Mutating a nanobody against a Bacillales recombinase family protein

The target is a recombinase family protein from Bacillales, or possibly one domain of it.

Target sequence: MNCVAYVRTANKKNKEANLLKQTEMIKAFIEEKNWQLDSVYTDTGSGINMNKNLHRMIEDAQQEKFDVIVAIDPSRILRNSDLSSVIGKLHEENKVHIITVDKRVDTLLKDDITL

Starting nanobody sequence: EVQLLESGGGLVQPGGSLRLSCAASGFTVGDSLMSWVRQAPGKGPEWVSGIPKGSDTTYYADSVQGRFTISRDNSKNTLYLQMNSLRAEDTAVYYCARSVKVYGDDGKDSPLILSRGQGTLVTVSS

Folding the sequences together gives this model.
């Protein structure tokens, strides 16, 4: 599967270190599944006012440029209620899946066919 | 297993030229965003150049724009960096890297390095 990572950090001073740390965790998770990391989308801020690249990722998902969004935990993606609703609609349309490294979200496992 | 092996470094006078090579294995260079990164003595890593999948577009740091040219040969699974008009500040260990594109705040985010080799030393001195 072709994956993208979404990471968000509130701290501009340590942006590069935080980006690397989250991405290395996501990369290791993806590589264990024998999937590919295509791109990383990152936002800086609280997640309410600094959603530029979350919106870009959603637009790219609507164009079916990748299969799976991976984040560390659900709070990176799903606590922005306006955008989480858009992502949910794209999943219902089979345009994208969402997985978190902490395993609290895995839309591929919601299909009981695999079990 | 991903492996990257840089070569072609050496001692060169200011204004001179060098061509670096990077032999890759365990992946196809044409299927990845490939980068050159350098690290001068006592400094942090600096992204130098990148070439995305499909090799239609090449990218350069401002410090090397117009002097360096990145290319690849998919039949040899090899990445190249042609360095012209070399300056003393170009002295560094140069690393070949497999990387991914970062969509960040202002479009100036360097690609994220997934793996790199041990590097090849370039020294520019009189």
């Amino acid at each position: 599967m072709n994956c993208v990572a979404y990471v968000r950090t509130a701290n501009k001073k340590n942006k590069e270190a935080n980006l690397l740390k989250q991405t290395e965790m996501i990369k290791a998770f993806i590589e264990e599944k024998n999937w590919q990391l295509d791109s990383v989308y990152t936002d800086t801020g609280s997640g309410i006012n600094m959603n530029k690249n979350l919106h870009r990722m959603i637009e790219d998902a609507q164009q079916e440029k990748f299969d799976v969004i991976v984040a560390i935990d659900p709070s990176r993606i799903l606590r922005n209620s306006d955008l989480s609703s858009v992502i949910g609609k794209l999943h219902e349309e089979n345009k994208v899946h969402i997985i978190t490294v902490d395993k609290r979200v895995d839309t591929l496992l919601k299909d009981d066919i695999t079990l | 297993e991903v492996q990257l092996l840089e070569s072609g470094g050496g001692l060169v006078q200011p204004g001179g030229s060098l061509r670096l090579s990077c032999a890759a294995s365990g992946f196809t260079v044409g299927d990845s965003l490939m980068s050159w990164v350098r690290q001068a003595p006592g400094k942090g890593p600096e992204w130098v150049s990148g070439i995305p999948k499909g090799s239609d577009t090449t990218y350069y740091a401002d410090s090397v724009q117009g002097r360096f040219t990145i290319s690849r040969d998919n039949s040899k699974n090899t990445l190249y960096l042609q360095m012209n008009s070399l300056r003393a500040e170009d002295t560094a260990v140069y690393y070949c890297a497999r990387s991914v594109k970062v969509y960040g705040d202002d479009g100036k985010d360097s690609p994220l390095i997934l793996s790199r080799g041990q590097g090849t030393l370039v020294t520019v001195s009189s």

All structures and effects on binding described here are computed rather than measured, and they may be mistaken.

The first step, Y103F+L112G, removes a hydroxyl group and a branched side chain from the nanobody's third complementarity-determining region (CDR3). The starting design, our first incumbent, cannot be placed reliably on the target, so its Tyr103 and Leu112 have no assignable contacts. Predicted affinity falls. The variant's placement is also uncertain, and the loss cannot be traced to either mutation.

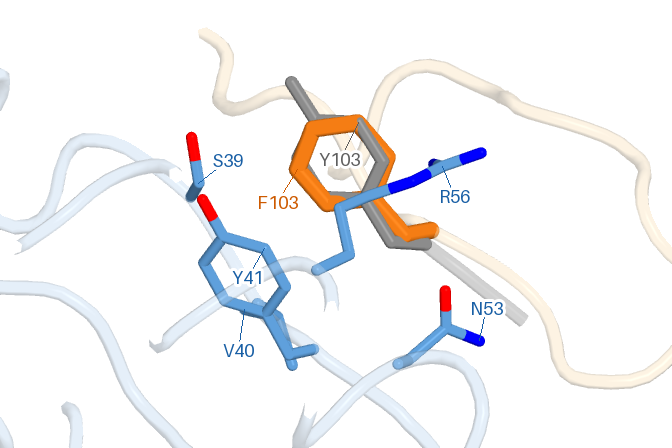
Y103F near target Ser39, Tyr41 and Arg56, with the old side chain gray, the new one orange and target residues blue. Each close-up shows one of several predicted models, with close polar atoms joined by dashes; some don't hold up in repeat predictions, and the text doesn't count them.

V100Y replaces a small CDR3 valine, whose partners are unknown, with a large aromatic residue. The mutation is expected to reduce affinity and is dropped. Tyrosine may be too bulky here, although there is no dependable complex to confirm it.

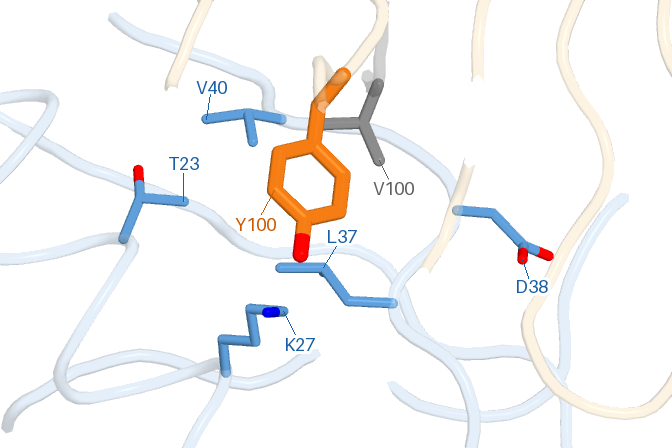
V100Y with target Lys27, Leu37, Asp38 and Val40.

D105T removes a negative charge from CDR3, again at a residue with undefined contacts. Predicted affinity falls relative to the starting design. The binding mode remains unresolved and offers no explanation.

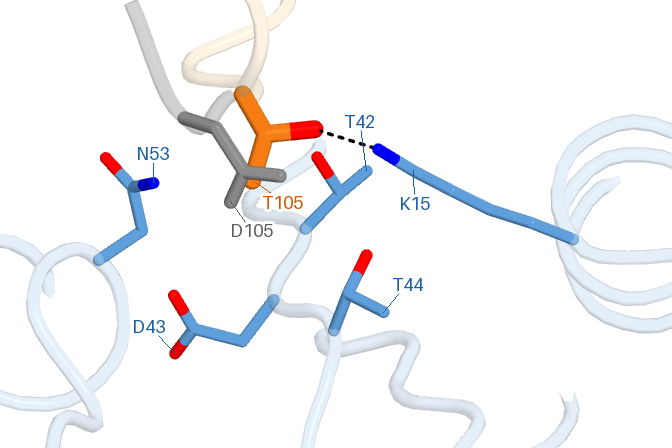
D105T with target Lys15, Thr42, Asp43 and Thr44.

Next, P111V frees the CDR3 backbone from the ring of Pro111, which has no established partner. Predicted affinity is essentially unchanged, and the variant still lacks a clear position on the target. The incumbent stays.

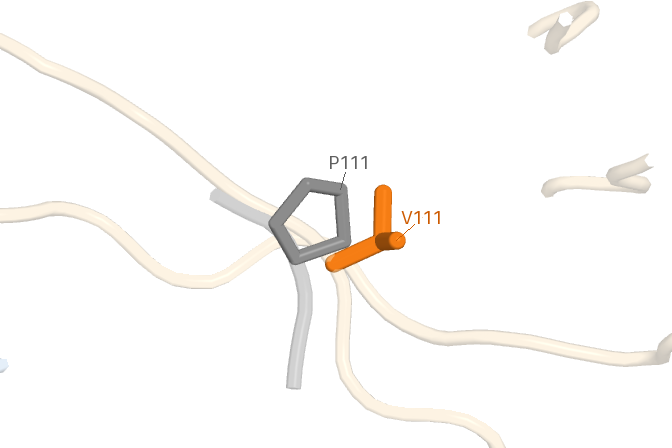
P111V, with no target residue near enough to draw.

Y103D exchanges the nanobody's Tyr103, its contacts still unknown, for a short acidic residue. This is expected to reduce affinity, so tyrosine is retained. Losing the aromatic surface is a possible cause, but neither design gives a trustworthy interface.

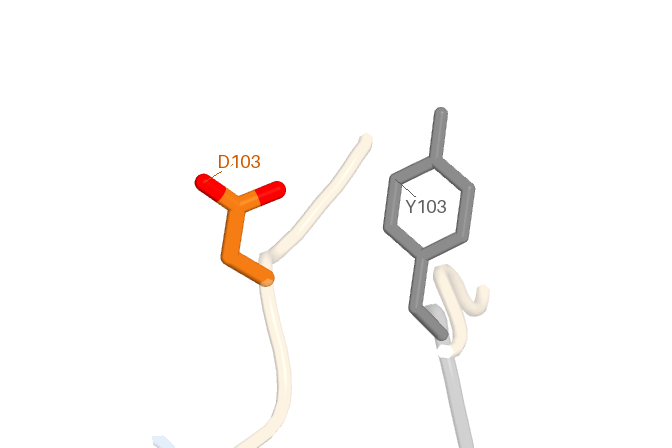
Y103D, with the old binder laid onto the new pose and no target residue near enough to draw.

G104S adds a small polar side chain to the neighboring CDR3 glycine, whose surroundings are equally uncertain. Predicted affinity holds about level. No convincing complex emerges, and the starting design remains the incumbent.

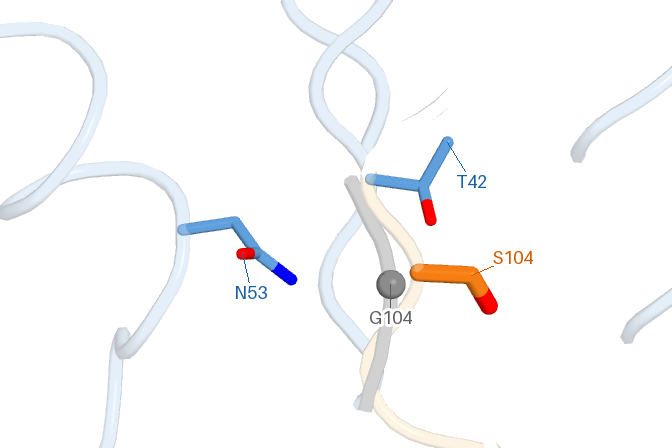
G104S beside target Thr42 and Asn53.

S99T+V100A adds a methyl group at one CDR3 position and trims the next; neither original residue has known contacts. Predicted affinity rises sharply, and the double mutant becomes the incumbent. The nanobody now has a well-defined position, with its Ala100 resting against target Leu37 and its Thr99 making no consistent contact. A small residue at 100 may let the loop lie close to the target, which would agree with the tyrosine result. However, Thr99 could help by shaping the loop, so the credit belongs to the pair.

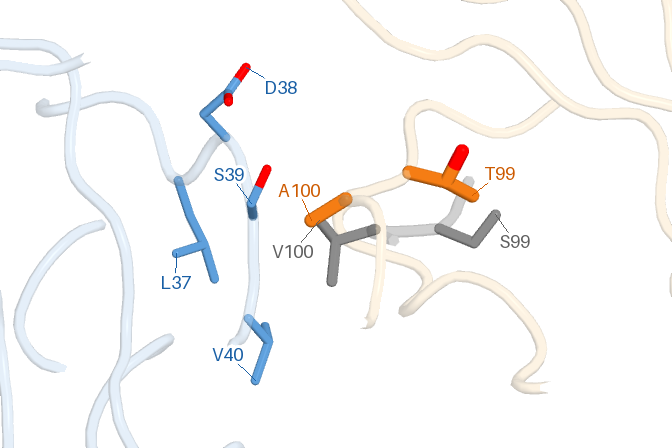
S99T+V100A with target Leu37, Asp38, Ser39 and Val40.

Y103P+G104D is made on this new background. In the incumbent, Tyr103 lies against target Ser39, Tyr41 and Arg56. Its backbone pairs with the backbone of target Val40 and Thr42, both in a strand, and makes further hydrogen bonds to Thr42 and Asn53. The backbone of nanobody Gly104 also bonds to target Asn53. Predicted affinity falls steeply, and the defined binding mode is lost. Proline has no amide hydrogen to offer a strand, and aspartate may crowd the space beside Asn53; either could be responsible.

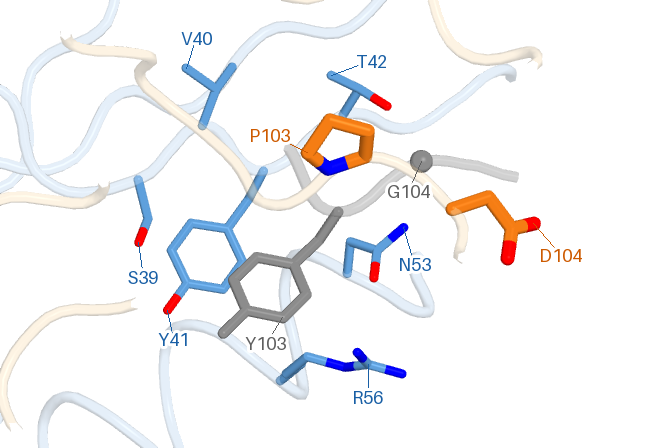
Y103P+G104D laid onto the earlier design's pose, with target Val40, Tyr41, Thr42, Asn53 and Arg56.

D105P removes a CDR3 aspartate that forms a salt bridge with target Lys15 and a hydrogen bond with target Thr44. There is little change in predicted affinity, and the mutation is not kept. Proline only grazes target Thr42, Thr44 and Asn53, while backbone hydrogen bonds from nanobody Tyr103 to target Thr42 and from nanobody Leu114 to target Lys27 disappear. Perhaps these polar contacts are worth little once competition with water is considered.

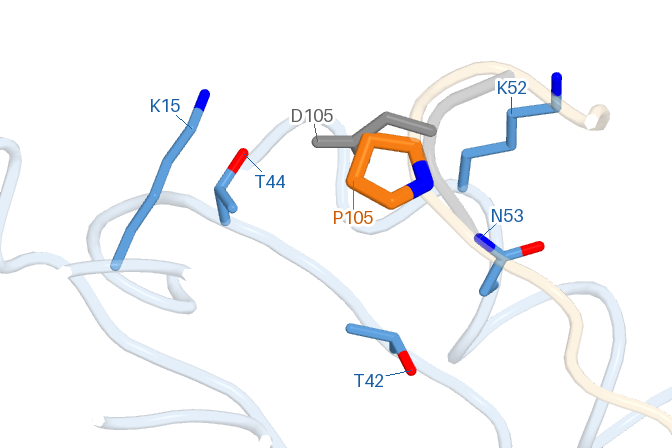
D105P among target Lys15, Thr42, Thr44 and Asn53.

D106S+P111V alters CDR3 residues that have no persistent contact with the target. Predicted affinity stays about the same, and the incumbent stands. The replacements do not engage the target either, which probably explains their tolerance. Elsewhere, nanobody Asp105 comes to rest against target Asp43, and nanobody Leu114 loses its backbone bond to target Lys27.

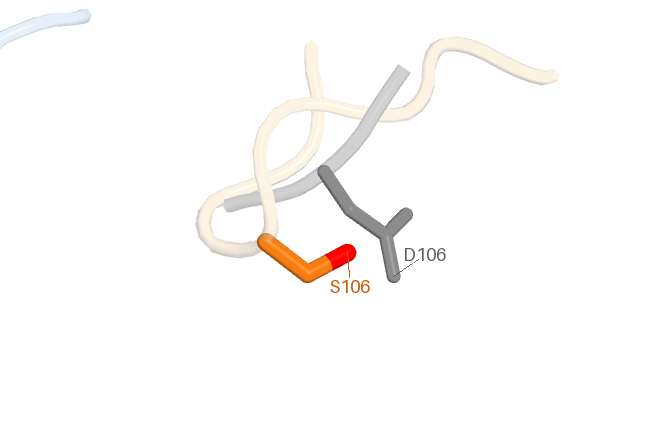
D106S, with no target residue within drawing range.

S32D+Y103S changes both CDR1 and CDR3. Nanobody Ser32 hydrogen-bonds to target Gln36, while Tyr103 pairs with the target strand and leans on target Ser39, Tyr41 and Arg56. Together the mutations are expected to reduce affinity greatly, and the variant can no longer be positioned with confidence. Serine can still make backbone hydrogen bonds, so the result suggests that the ring itself matters, although the new charge at 32 may share the blame.

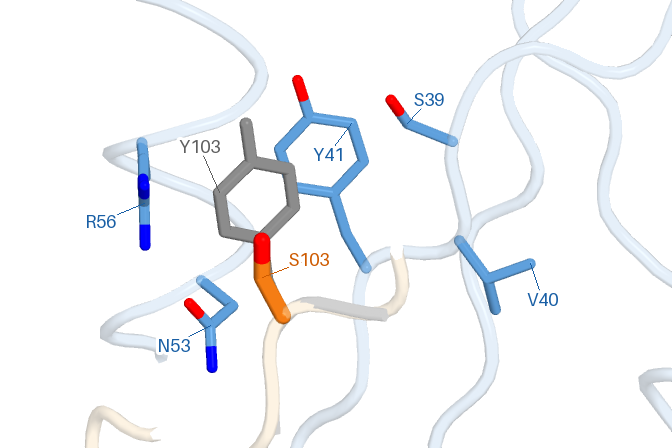
Y103S with target Ser39, Tyr41 and Arg56.

G104L puts a bulky hydrophobic side chain on the CDR3 glycine whose backbone bonds to target Asn53. Predicted affinity falls, and glycine stays. Leucine does pack against target Thr42, and nanobody Asp105 gains a hydrogen bond to the backbone of target Thr44. But nanobody Tyr103 loses its contact with target Ser39 and its backbone bond to Asn53. Since serine was roughly neutral in the starting design, the likely problem is that a large residue displaces the loop.

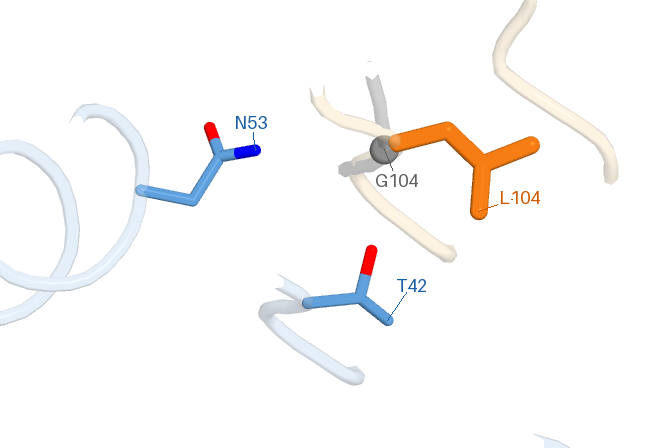
G104L beside target Thr42 and Asn53.

L112H replaces a CDR3 leucine that sits against Thr23 in a target helix. This mutation is expected to enhance affinity and is carried forward. His112 keeps the Thr23 contact and also reaches target Glu24, both packing against it and hydrogen-bonding to it. A ring with polar nitrogens probably suits this polar helix surface better than a hydrocarbon does, enough to outweigh a lost backbone bond from nanobody Ile113 to target Lys27.

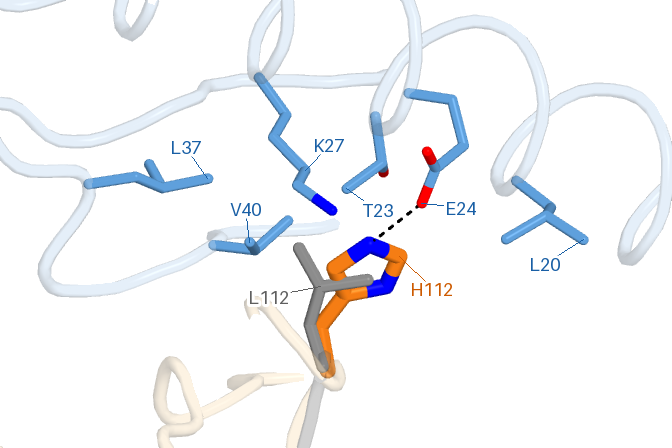
L112H with target Leu20, Thr23, Glu24 and Lys27.

D105P+P111V is then applied to the His112 incumbent. Here nanobody Asp105 has its salt bridge to target Lys15, its hydrogen bond to Thr44 and a backbone bond to Lys52, but it also lies near the like charge of target Asp43. Nanobody Pro111 has no regular partner. Predicted affinity rises, and both mutations are kept. Pro105 now fits against target Thr42, Asp43 and Thr44, Val111 makes no lasting contact, and nanobody Tyr103 no longer packs against target Ser39. Relief of charge repulsion and closer packing are plausible causes. Yet each mutation was neutral alone on an earlier background, so the gain may depend on their combination or on His112.

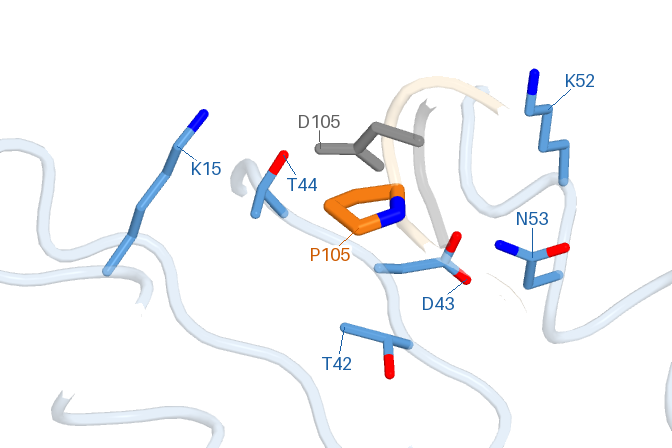
D105P among target Lys15, Thr42, Asp43, Thr44 and Lys52.

A100R+G104D places charged side chains at small CDR3 residues: Ala100, which touches target Leu37, and Gly104, which bonds to target Asn53. A large fall in predicted affinity follows, leaving no reliable complex, and the pair is discarded. Crowding would be consistent with the earlier tyrosine at 100 and leucine at 104, but this step separates neither the positions nor size from charge.

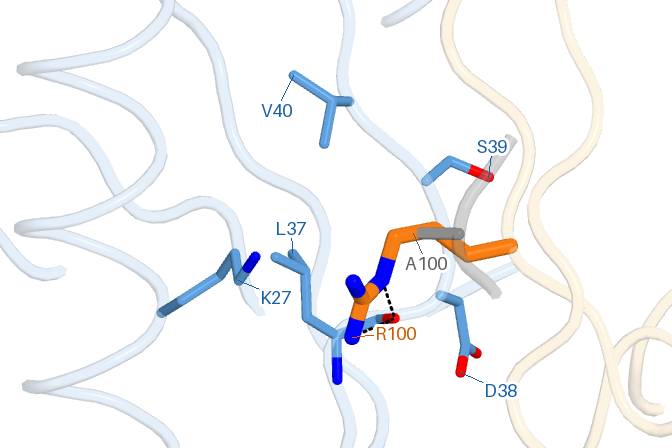
A100R with target Lys27, Leu37, Asp38 and Val40.

Y103E+L114R introduces charges at larger CDR3 residues. Tyr103 pairs with the target strand, bonds to Asn53 and contacts target Tyr41 and Arg56. Leu114 rests on target Lys27 and Leu37, with a backbone bond to Lys27. The pair is expected to reduce affinity severely and is not retained. The binding mode again becomes uncertain. Glutamate probably cannot replace the aromatic packing, and arginine may be repelled by Lys27, though neither mutation is tested alone.

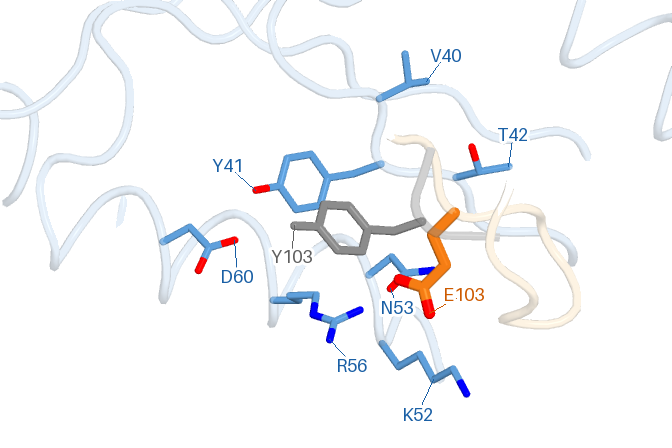
Y103E laid onto the earlier design's pose, with target Tyr41, Asn53, Arg56 and Asp60.

The best design is therefore S99T+V100A+D105P+P111V+L112H. Its predicted affinity is far above that of the starting nanobody, and its interface is modelled with confidence.

Final sequence: EVQLLESGGGLVQPGGSLRLSCAASGFTVGDSLMSWVRQAPGKGPEWVSGIPKGSDTTYYADSVQGRFTISRDNSKNTLYLQMNSLRAEDTAVYYCARTAKVYGPDGKDSVHILSRGQGTLVTVSS

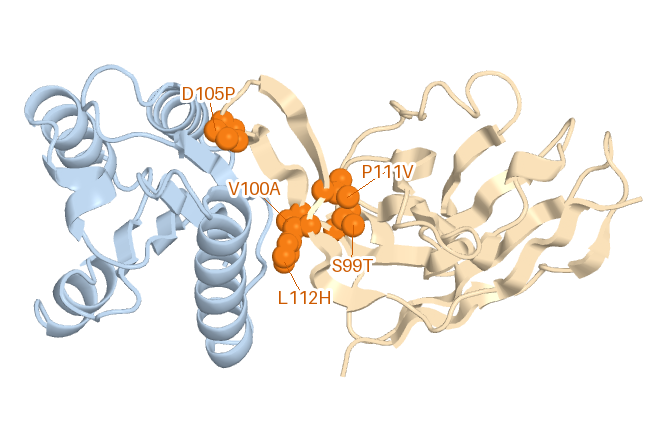
The final complex, with the target pale blue, the nanobody pale orange and side chains that differ from the start as orange spheres.

The predictions favor a binder whose CDR3 runs alongside the target from Asp38 to Thr42. Nanobody Lys101 pairs its backbone with target Asp38 and Val40, and nanobody Tyr103 does so with Val40 and Thr42, while the intervening Val102 packs against Val40. Tyrosine is the preferred side chain at 103, where it meets target Tyr41 and Arg56; every variant that replaces it fares worse. Small residues are favored nearby: alanine at 100 against target Leu37, introduced together with Thr99, and glycine at 104 beside target Asn53.

Around this core, the models favor histidine at 112 facing target Thr23 and Glu24 and, in the company of Val111 and His112, proline at 105 over target Thr42 to Thr44. They also retain nanobody Leu114 against target Lys27 and Leu37, and a salt bridge, untested by mutation, from CDR2 Lys53 to target Asp38. They argue against bulk at 100 or 104 and against losing the tyrosine at 103. On the weaker evidence of paired mutations, they also discourage new charges at 32, 100, 104 and 114.